# Fitting an antibody Fv to a BadM/Rrf2 family regulator

A site that mixes charged side chains, exposed backbone and small nonpolar patches poses a chemical problem: a binder must cover the nonpolar surface while compensating polar groups for the water they lose. Here that site belongs to a BadM/Rrf2 family transcriptional regulator from Commensalibacter. All structures and outcomes below are computed predictions, and no binding has been measured.

The target, possibly one domain of the protein, is: MILRQDRAIIAILIVTDIAFYSSRNNTVSAADISTRTNLPKRSIEPLLQLLSKASILESTRGPHGGYHLGKPKRLITIANIIQAISVQEKEKYTEILSPLYQQVVKPFWEETDHKILKDTSKITLQDLIKNAEEKGMKRPRPNPIYFTI

The starting Fv is: VH: EVQLQESGPSLVKPSQTLSLTCSVTGDSITTGLSSWIRKFPGNKLEYMGYIWLLDTISYHPSLKSRISITRDTSKNQYYLQLNSVTTEDTATYYCARGTLQYWGQGTSVTVSS VL: DIVLTQSPATLSVTPGDSVSLSCRASQSVDNRLHWYQQKSHESPRLLIKYISNLFSGIPSRFSGSGSGTDFTLSINSVETEDFGMYFCQQNNADPSTFGGGTKLEIK

Predicted structure:
């Protein structure tokens, strides 16, 4: 469902940022994303919570808390991300009683929405990360773990 | 507080269909992962499958021909259907959600003539 | 399927002992390796996510370590409430799989 296209772009960016910059030993915070994108944290935090409820992201508590992917990036489609931030919105429009809406406008838009979800179901988060790497972007190296035993 | 509870028959005859319900309170099943896991006699766990966003399904390959996981978001319930059961399907069945931090109590199912 | 092999199958200890339980994966599971405890007549309980991240409400005597294919759950000073089954689980590849379990029992 793409009724909230402005949110979809930001949600895809947030998940891609987390996938690109997180590692085994570090997570990505809302502040990290805000600094890199110049988006206000108030725009980012509600989407992080929806994405976490959807199991696209998972949060870690503590002084180094933040977010990482809840599933491997090859198992997350762009359609999954769009749906995760759209789940709560679909009931808002069930009240419109116009026959023109119910019989013409609604079916037209639902068909368009379905095509977009179908196409984005073919694109994984891993595809976006590979595209970024092909364009010369380099993922940060993981922090080393040292143990004195 | 998120709670999960399995319900369904405790005894099923071979070749019949096992049908179980997971009722969820304290969270909406419209989002997140909804899973079925079973524990065989001898304490072996098997991840049977999940239903996710856009009704995305993943089934254990050994069960793919006879398993179905579905949901009804208006009832906040999701379901397991396992066709053509044998005595090897005797197990305790669990529903679980998310990254398996929420589990039902489990329901014991015996497949026997 | 990714096979998780847990060893030993049974570990008999006295309360106060420190123990380590092993989980070995047939191929890399990245960091997507998790640990569960199951006591008799109870549902599994999540202990540790992502190798070493202690889940909320779990005592600090539990810890996890490892990488790639070799993982360890450690219990520092076992308490009487810790006896039961311990399972590792991977969700890096579908199907998700569990190890065969280690039974921790009183000596």
């Amino acid at each position: 469902m793409i009724l909230r296209q402005d949110r979809a772009i930001i949600a895809i960016l947030i998940v891609t940022d987390i996938a690109f910059y997180s590692s085994r030993n570090n997570t990505v915070s809302a502040a990290d994303i805000s600094t890199r994108t110049n988006l206000p944290k108030r725009s980012i935090e509600p989407l992080l919570q929806l994405l976490s409820k959807a199991s696209i992201l998972e949060s870690t508590r503590g002084p180094h808390g933040g977010y990482h992917l809840g599933k491997p990036k090859r198992l997350i489609t762009i359609a999954n991300i769009i749906q995760a931030i759209s789940v709560q919105e679909k009931e808002k429009y069930t009240e419109i009683l116009s026959p023109l809406y119910q019989q013409v406008v609604k079916p037209f838009w639902e068909e368009t929405d379905h095509k977009i979800l179908k196409d984005t179901s073919k694109i994984t988060l891993q595809d976006l990360i590979k595209n970024a790497e092909e364009k010369g972007m380099k993922r940060p190296r993981p922090n080393p773990i040292y143990f004195t035993i | 507080e998120v709670q999960l509870q399995e319900s369904g028959p405790s005894l099923v005859k071979p070749s019949q269909t096992l049908s179980l319900t997971c009722s969820v309170t304290g969270d909406s099943i419209t989002t997140g992962l909804s899973s079925w896991i079973r524990k065989f006699p001898g304490n072996k766990l098997e991840y049977m499958g999940y239903i996710w966003l856009l009704d995305t399904i993943s089934y254990h390959p050994s069960l793919k021909s006879r398993i179905s996981i579905t949901r009804d978001t208006s009832k906040n319930q999701y379901y397991l259907q396992l066709n053509s059961v044998t005595t090897e399907d005797t197990a305790t069945y669990y529903c679980a959600r998310g990254t398996l931090q929420y589990w039902g109590q489990g329901t014991s199912v015996t497949v026997s003539s | 399927d990714i096979v998780l092999t847990q060893s030993p199958a049974t570990l008999s200890v006295t309360p106060g002992d420190s123990v380590s339980l092993s989980c070995r994966a047939s191929q890399s599971v990245d960091n997507r390796l998790h640990w569960y405890q199951q006591k008799s007549h109870e549902s599994p309980r999540l202990l540790i996510k992502y190798i070493s991240n202690l889940f909320s409400g779990i005592p600090s005597r539990f810890s996890g370590s490892g990488s790639g294919t070799d993982f360890t759950l450690s219990i520092n000073s076992v308490e009487t409430e810790d006896f039961g089954m311990y399972f590792c689980q991977q969700n890096n590849a579908d199907p998700s799989t569990f190890g065969g379990g280690t039974k921790l029992e009183i000596k």

Binder residues carry the prefix VH or VL, and unprefixed residues belong to the target. Numbering is sequential along each chain and follows no antibody scheme. Each trial is compared with the parent sequence, the best design up to that point.

Initially, the second VH loop lies against A54, I56 and the helix bearing N80 and Q83. VL faces R24, E58 and the stretch from H68 to R74.

## The R74 loop and the helical face

Trial 1 tests VL N92D, and the predicted verdict is a roughly equivalent binder. Aspartate keeps the backbone hydrogen bond to R74 and adds a salt bridge, whose value may be offset by the cost of desolvating the charges. The swap is not retained.

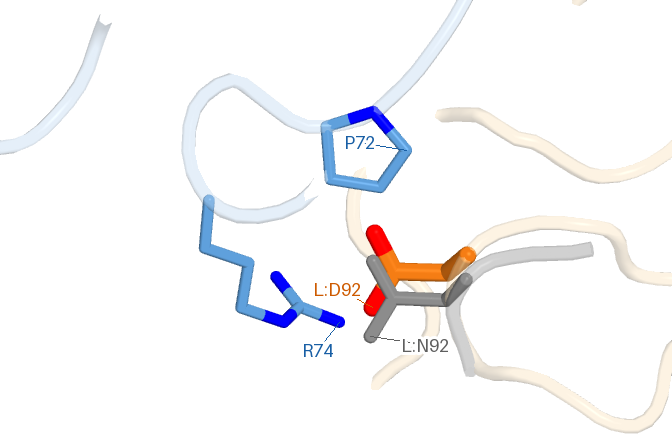
VL N92D beside P72 and R74, with the old side chain in gray, the new one in orange and target residues in blue. These views use one predicted model apiece and draw its polar contacts as dashes; the text goes by what most predictions agree on, which may be fewer bonds.

Carrying VH T31D + VH G32S + VH L54F + VH G98L, the modelled complex in trial 2 appears far less stable than that of the parent sequence. Previously, VH T31 rests on K53 and A54, and VH L54 on A79 and Q83. The variant cannot be placed reliably, so its contacts offer no explanation.

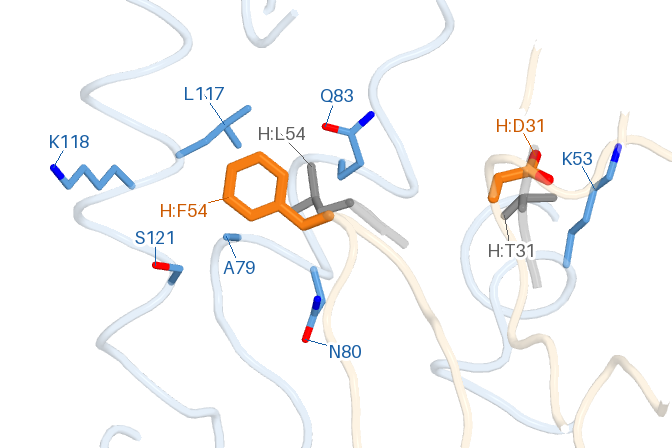
VH L54F + VH T31D, with target residues including K53, A79 and Q83.

## The R24 edge and the central surface

Under VL N31F, in trial 3, the predicted affinity rises. Asparagine touches R24, whereas phenylalanine reaches both R24 and H68, plausibly because a flat ring suits their planar side chains. VL I51 and the VL G66 backbone also engage R24, although VH T99 and VL Y50 lose hydrogen bonds to E58. This variant becomes the parent sequence.

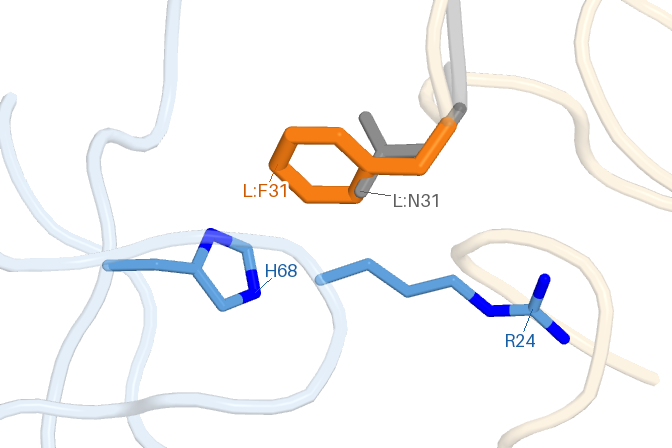
VL N31F beside R24 and H68.

In trial 4, our model suggests that VH L33I + VH D55T enhances recognition of the target. Isoleucine keeps the contact with S55 and adds K71. Threonine hydrogen-bonds to Q83 where aspartate has no lasting partner, and neighbouring VH T56 gains a hydrogen bond to N80. Small hydroxyl groups seem to suit these amides, though neither swap is tested alone. Both are carried forward.

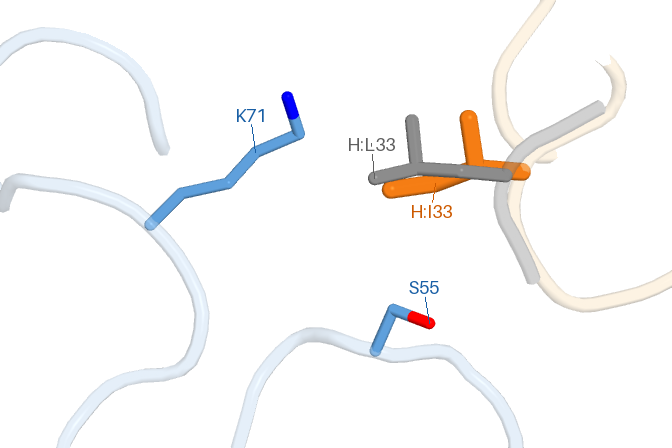
VH L33I beside S55 and K71.

## The second VH loop and the charged flank

Bearing VH L53K + VH L54Y + VH T56L + VL Y50D, the binder in trial 5 is predicted to bind far less strongly. No dependable arrangement emerges. The swaps replace residues that meet N80, Q83 and A84, and put a carboxylate where tyrosine lies against E58. Lost packing and charge repulsion are both plausible causes.

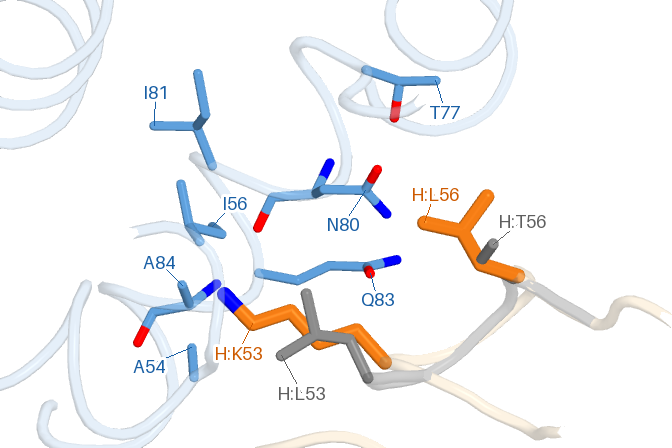
VH L53K + VH T56L laid onto the parent sequence's pose, near N80, Q83 and A84.

For trial 6, VL K49Y + VL A93W, the computed verdict is an impaired binder. Tyrosine gives up the lysine's salt bridge with E58 and only grazes R61, while tryptophan makes fuller contact with R74 than alanine does. The lost charge pair may outweigh the added packing.

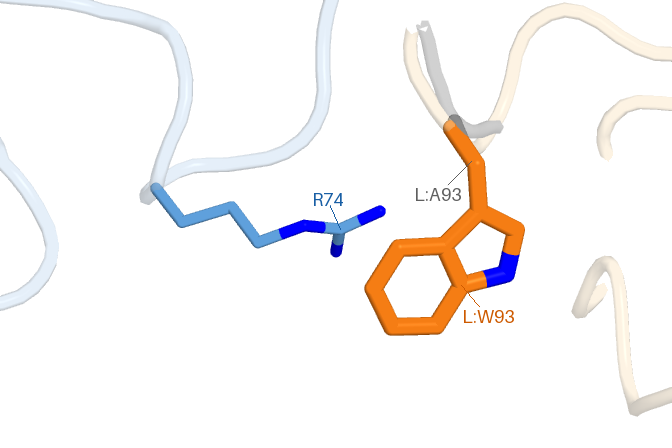
VL A93W beside R74.

With VH W52K + VL Y50R + VL N92D + VL A93W, the modelled complex in trial 7 appears much less stable, and its geometry is uncertain. In the parent sequence, VH W52 hydrogen-bonds to the A54 backbone and lies against I56, K71, I76 and N80, while VL Y50 covers E58 and H68. Flexible cations are probably poor substitutes for these rings, particularly near K71.

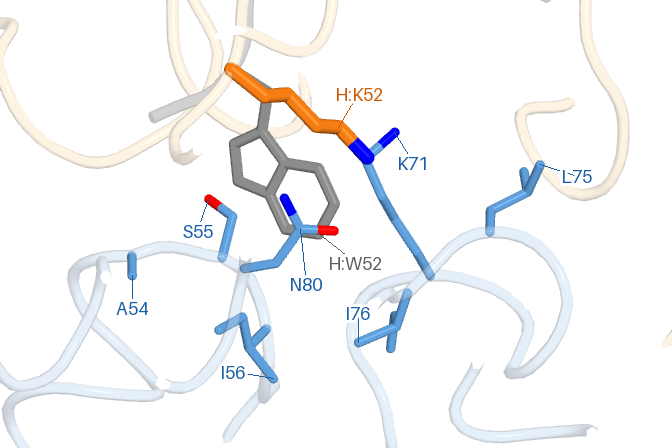
VH W52K laid onto the parent sequence's pose, near A54, I56, K71 and N80.

Under VH T55K + VH T99K + VL R32N + VL N53E, in trial 8, the expected affinity falls steeply. VH K55 loses the hydrogen bond to Q83, and the shorter VL N32 forfeits arginine's bonds to the backbone of L69, G70 and K71, along with most of its packing. A new bond from VH K99 to the G70 backbone apparently cannot compensate.

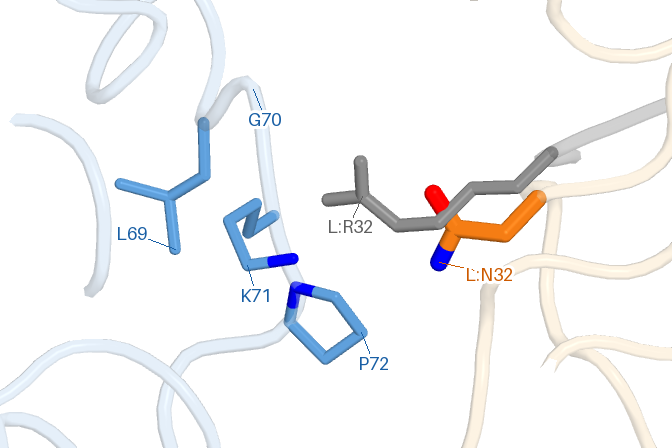
VL R32N beside L69, G70, K71 and P72.

Our model suggests that VH L53F + VH T55D, trial 9, greatly hinders recognition. Phenylalanine keeps leucine's contacts and adds A54 and I56, but the restored aspartate releases Q83, and VH W52 loses touch with I76. Either the missing hydrogen bond or crowding by the ring could be responsible. Touching more residues does not ensure a better fit.

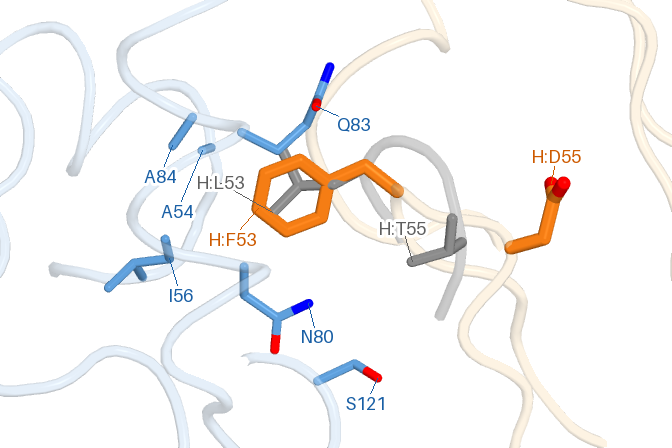
VH L53F + VH T55D near A54, I56, N80, Q83 and A84.

Bearing VH T31I + VH L53G + VL F31K + VL N92D, the binder in trial 10 is expected to bind much more weakly. Glycine removes leucine's packing against the N80 helix, and lysine holds R24 but abandons H68. The hydrogen bond from VH T55 to Q83 also disappears. These losses seem to outweigh the new contact of VH I31 with V87 and the salt bridge from VL D92 to R74.

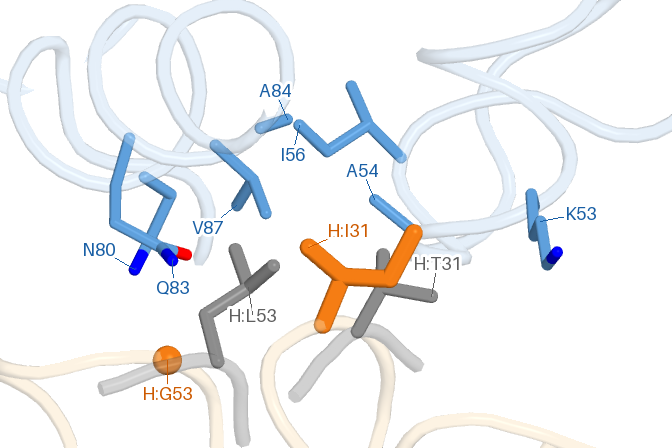
VH T31I + VH L53G near K53, N80, Q83, A84 and V87.

## Around E58 and the stretch from H68 to R74

Trial 11, VL I51T + VL N53Q, yields a binder predicted to be about equivalent. Threonine sits more closely against R24, and the longer glutamine hydrogen-bonds to H68, where asparagine only brushes T60. Such polar gains may merely replace bonds to water. The parent sequence stands.

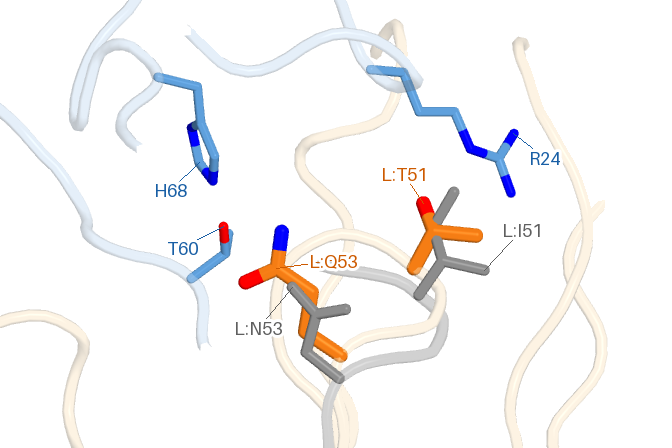
VL N53Q + VL I51T with R24, T60 and H68.

Carrying VH Q101K + VL R32F + VL N53Q + VL N92D, the modelled complex in trial 12 appears more stable than that of the parent sequence. VH K101 forms a salt bridge with E58 from a previously unengaged position. VL F32 trades arginine's backbone hydrogen bonds for a ring laid across G70, K71 and P72, while VL Q53 bonds to H68 and VL D92 pairs with R74. Those last two swaps bring no clear gain in earlier trials, which points tentatively to the first two or to the combination. All four are carried forward.

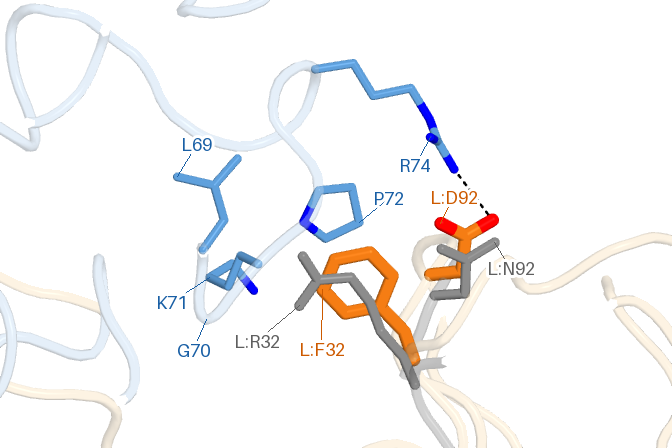
VL R32F + VL N92D near G70, K71, P72 and R74.

## The VH contacts and the third VL loop

Under VH G32Q + VH L53H + VL D92A + VL D94L, in trial 13, the predicted affinity drops sharply. Histidine retains only Q83 among leucine's partners, alanine loses the R74 salt bridge, and VH W52 loses both its A54 hydrogen bond and its contact with I56. VH Q32 engages K53 and VL L94 meets L75, but these additions apparently cannot repair the disturbed centre.

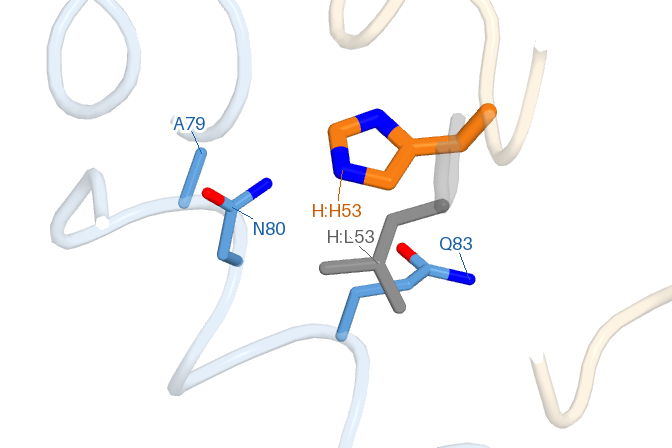
VH L53H near A79, N80 and Q83, with the old binder laid onto the new pose.

In trial 14, our model suggests that VH W52N + VL A93M severely hinders recognition. The variant has no trustworthy placement. Since VL A93 scarcely reaches R74, the likelier cause is the loss of tryptophan, whose broad surface asparagine cannot reproduce even though it can donate a hydrogen bond.

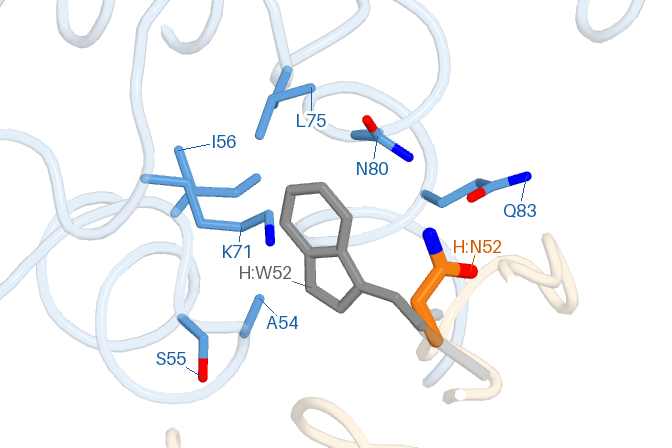
VH W52N laid onto the parent sequence's pose, near A54, I56, K71 and N80.

## The backbone at K71 and K53

Bearing VL F32Y, the binder in trial 15 binds with essentially unchanged predicted strength. Tyrosine preserves the packing across G70, K71 and P72 and adds a hydrogen bond to the K71 backbone. The shared ring therefore seems to matter more than the hydroxyl, and phenylalanine stays.

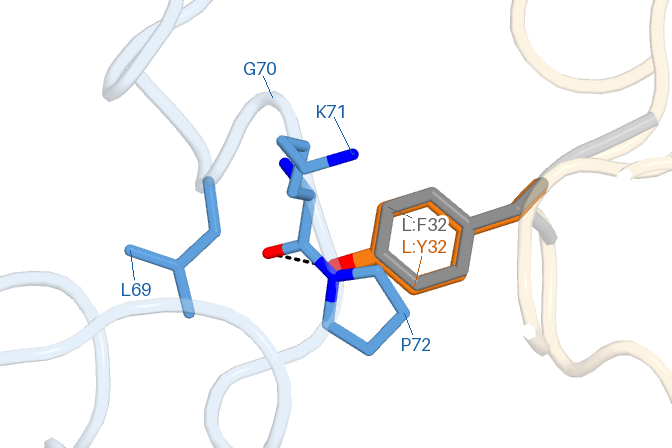
VL F32Y beside L69, G70, K71 and P72.

For trial 16, VH T30S + VH G98R, the computed verdict is a comparable binder. Serine, like threonine, only skims V87. Arginine reaches K53 and hydrogen-bonds to its backbone, where glycine merely grazes S55, but VH W52 loses contact with I76. These changes may cancel, and neither swap is kept.

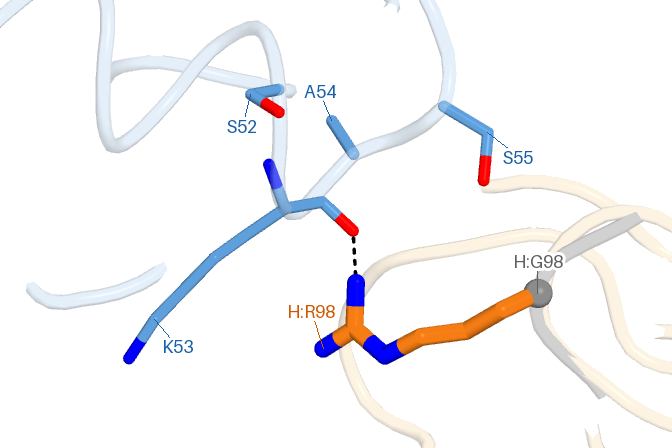
VH G98R beside S52, K53, A54 and S55.

## The interface as a whole

The best design is that of trial 12, predicted to be far better than the start and to form a confidently modelled interface. It carries VH L33I + VH D55T + VH Q101K + VL N31F + VL R32F + VL N53Q + VL N92D.

Its sequence is: VH: EVQLQESGPSLVKPSQTLSLTCSVTGDSITTGISSWIRKFPGNKLEYMGYIWLLTTISYHPSLKSRISITRDTSKNQYYLQLNSVTTEDTATYYCARGTLKYWGQGTSVTVSS VL: DIVLTQSPATLSVTPGDSVSLSCRASQSVDFFLHWYQQKSHESPRLLIKYISQLFSGIPSRFSGSGSGTDFTLSINSVETEDFGMYFCQQNDADPSTFGGGTKLEIK

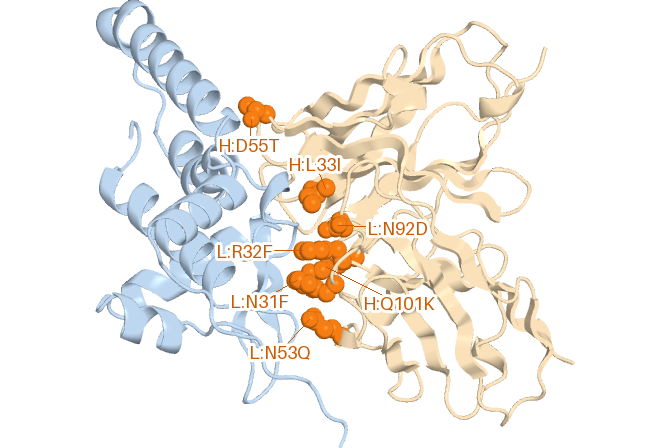
The whole final complex, with the target in pale blue, the binder in pale orange and side chains that differ from the start as orange spheres.

On VH, the predictions favor tryptophan at VH 52 against A54, I56 and K71, leucine at VH 53 against the N80 helix, and small hydroxyl side chains at VH 55 and VH 56 for Q83 and N80, accompanied by isoleucine at VH 33. On VL, they favor aromatic rings: phenylalanine at VL 31 for R24 and H68, phenylalanine or tyrosine at VL 32 across G70 to P72, and tyrosine at VL 50. Lysines at VL 49 and VH 101 complement E58. Only the gain at VL 31 is isolated by a single swap, so the other preferences rest largely on combinations.

The predictions disfavor variants that replace VH W52 or VH L53, put a charge at VH 55 or VL 50, or remove the VL 49 salt bridge. Extra polar contacts to H68, R74 or the K71 backbone are tolerated, but appear to add little by themselves.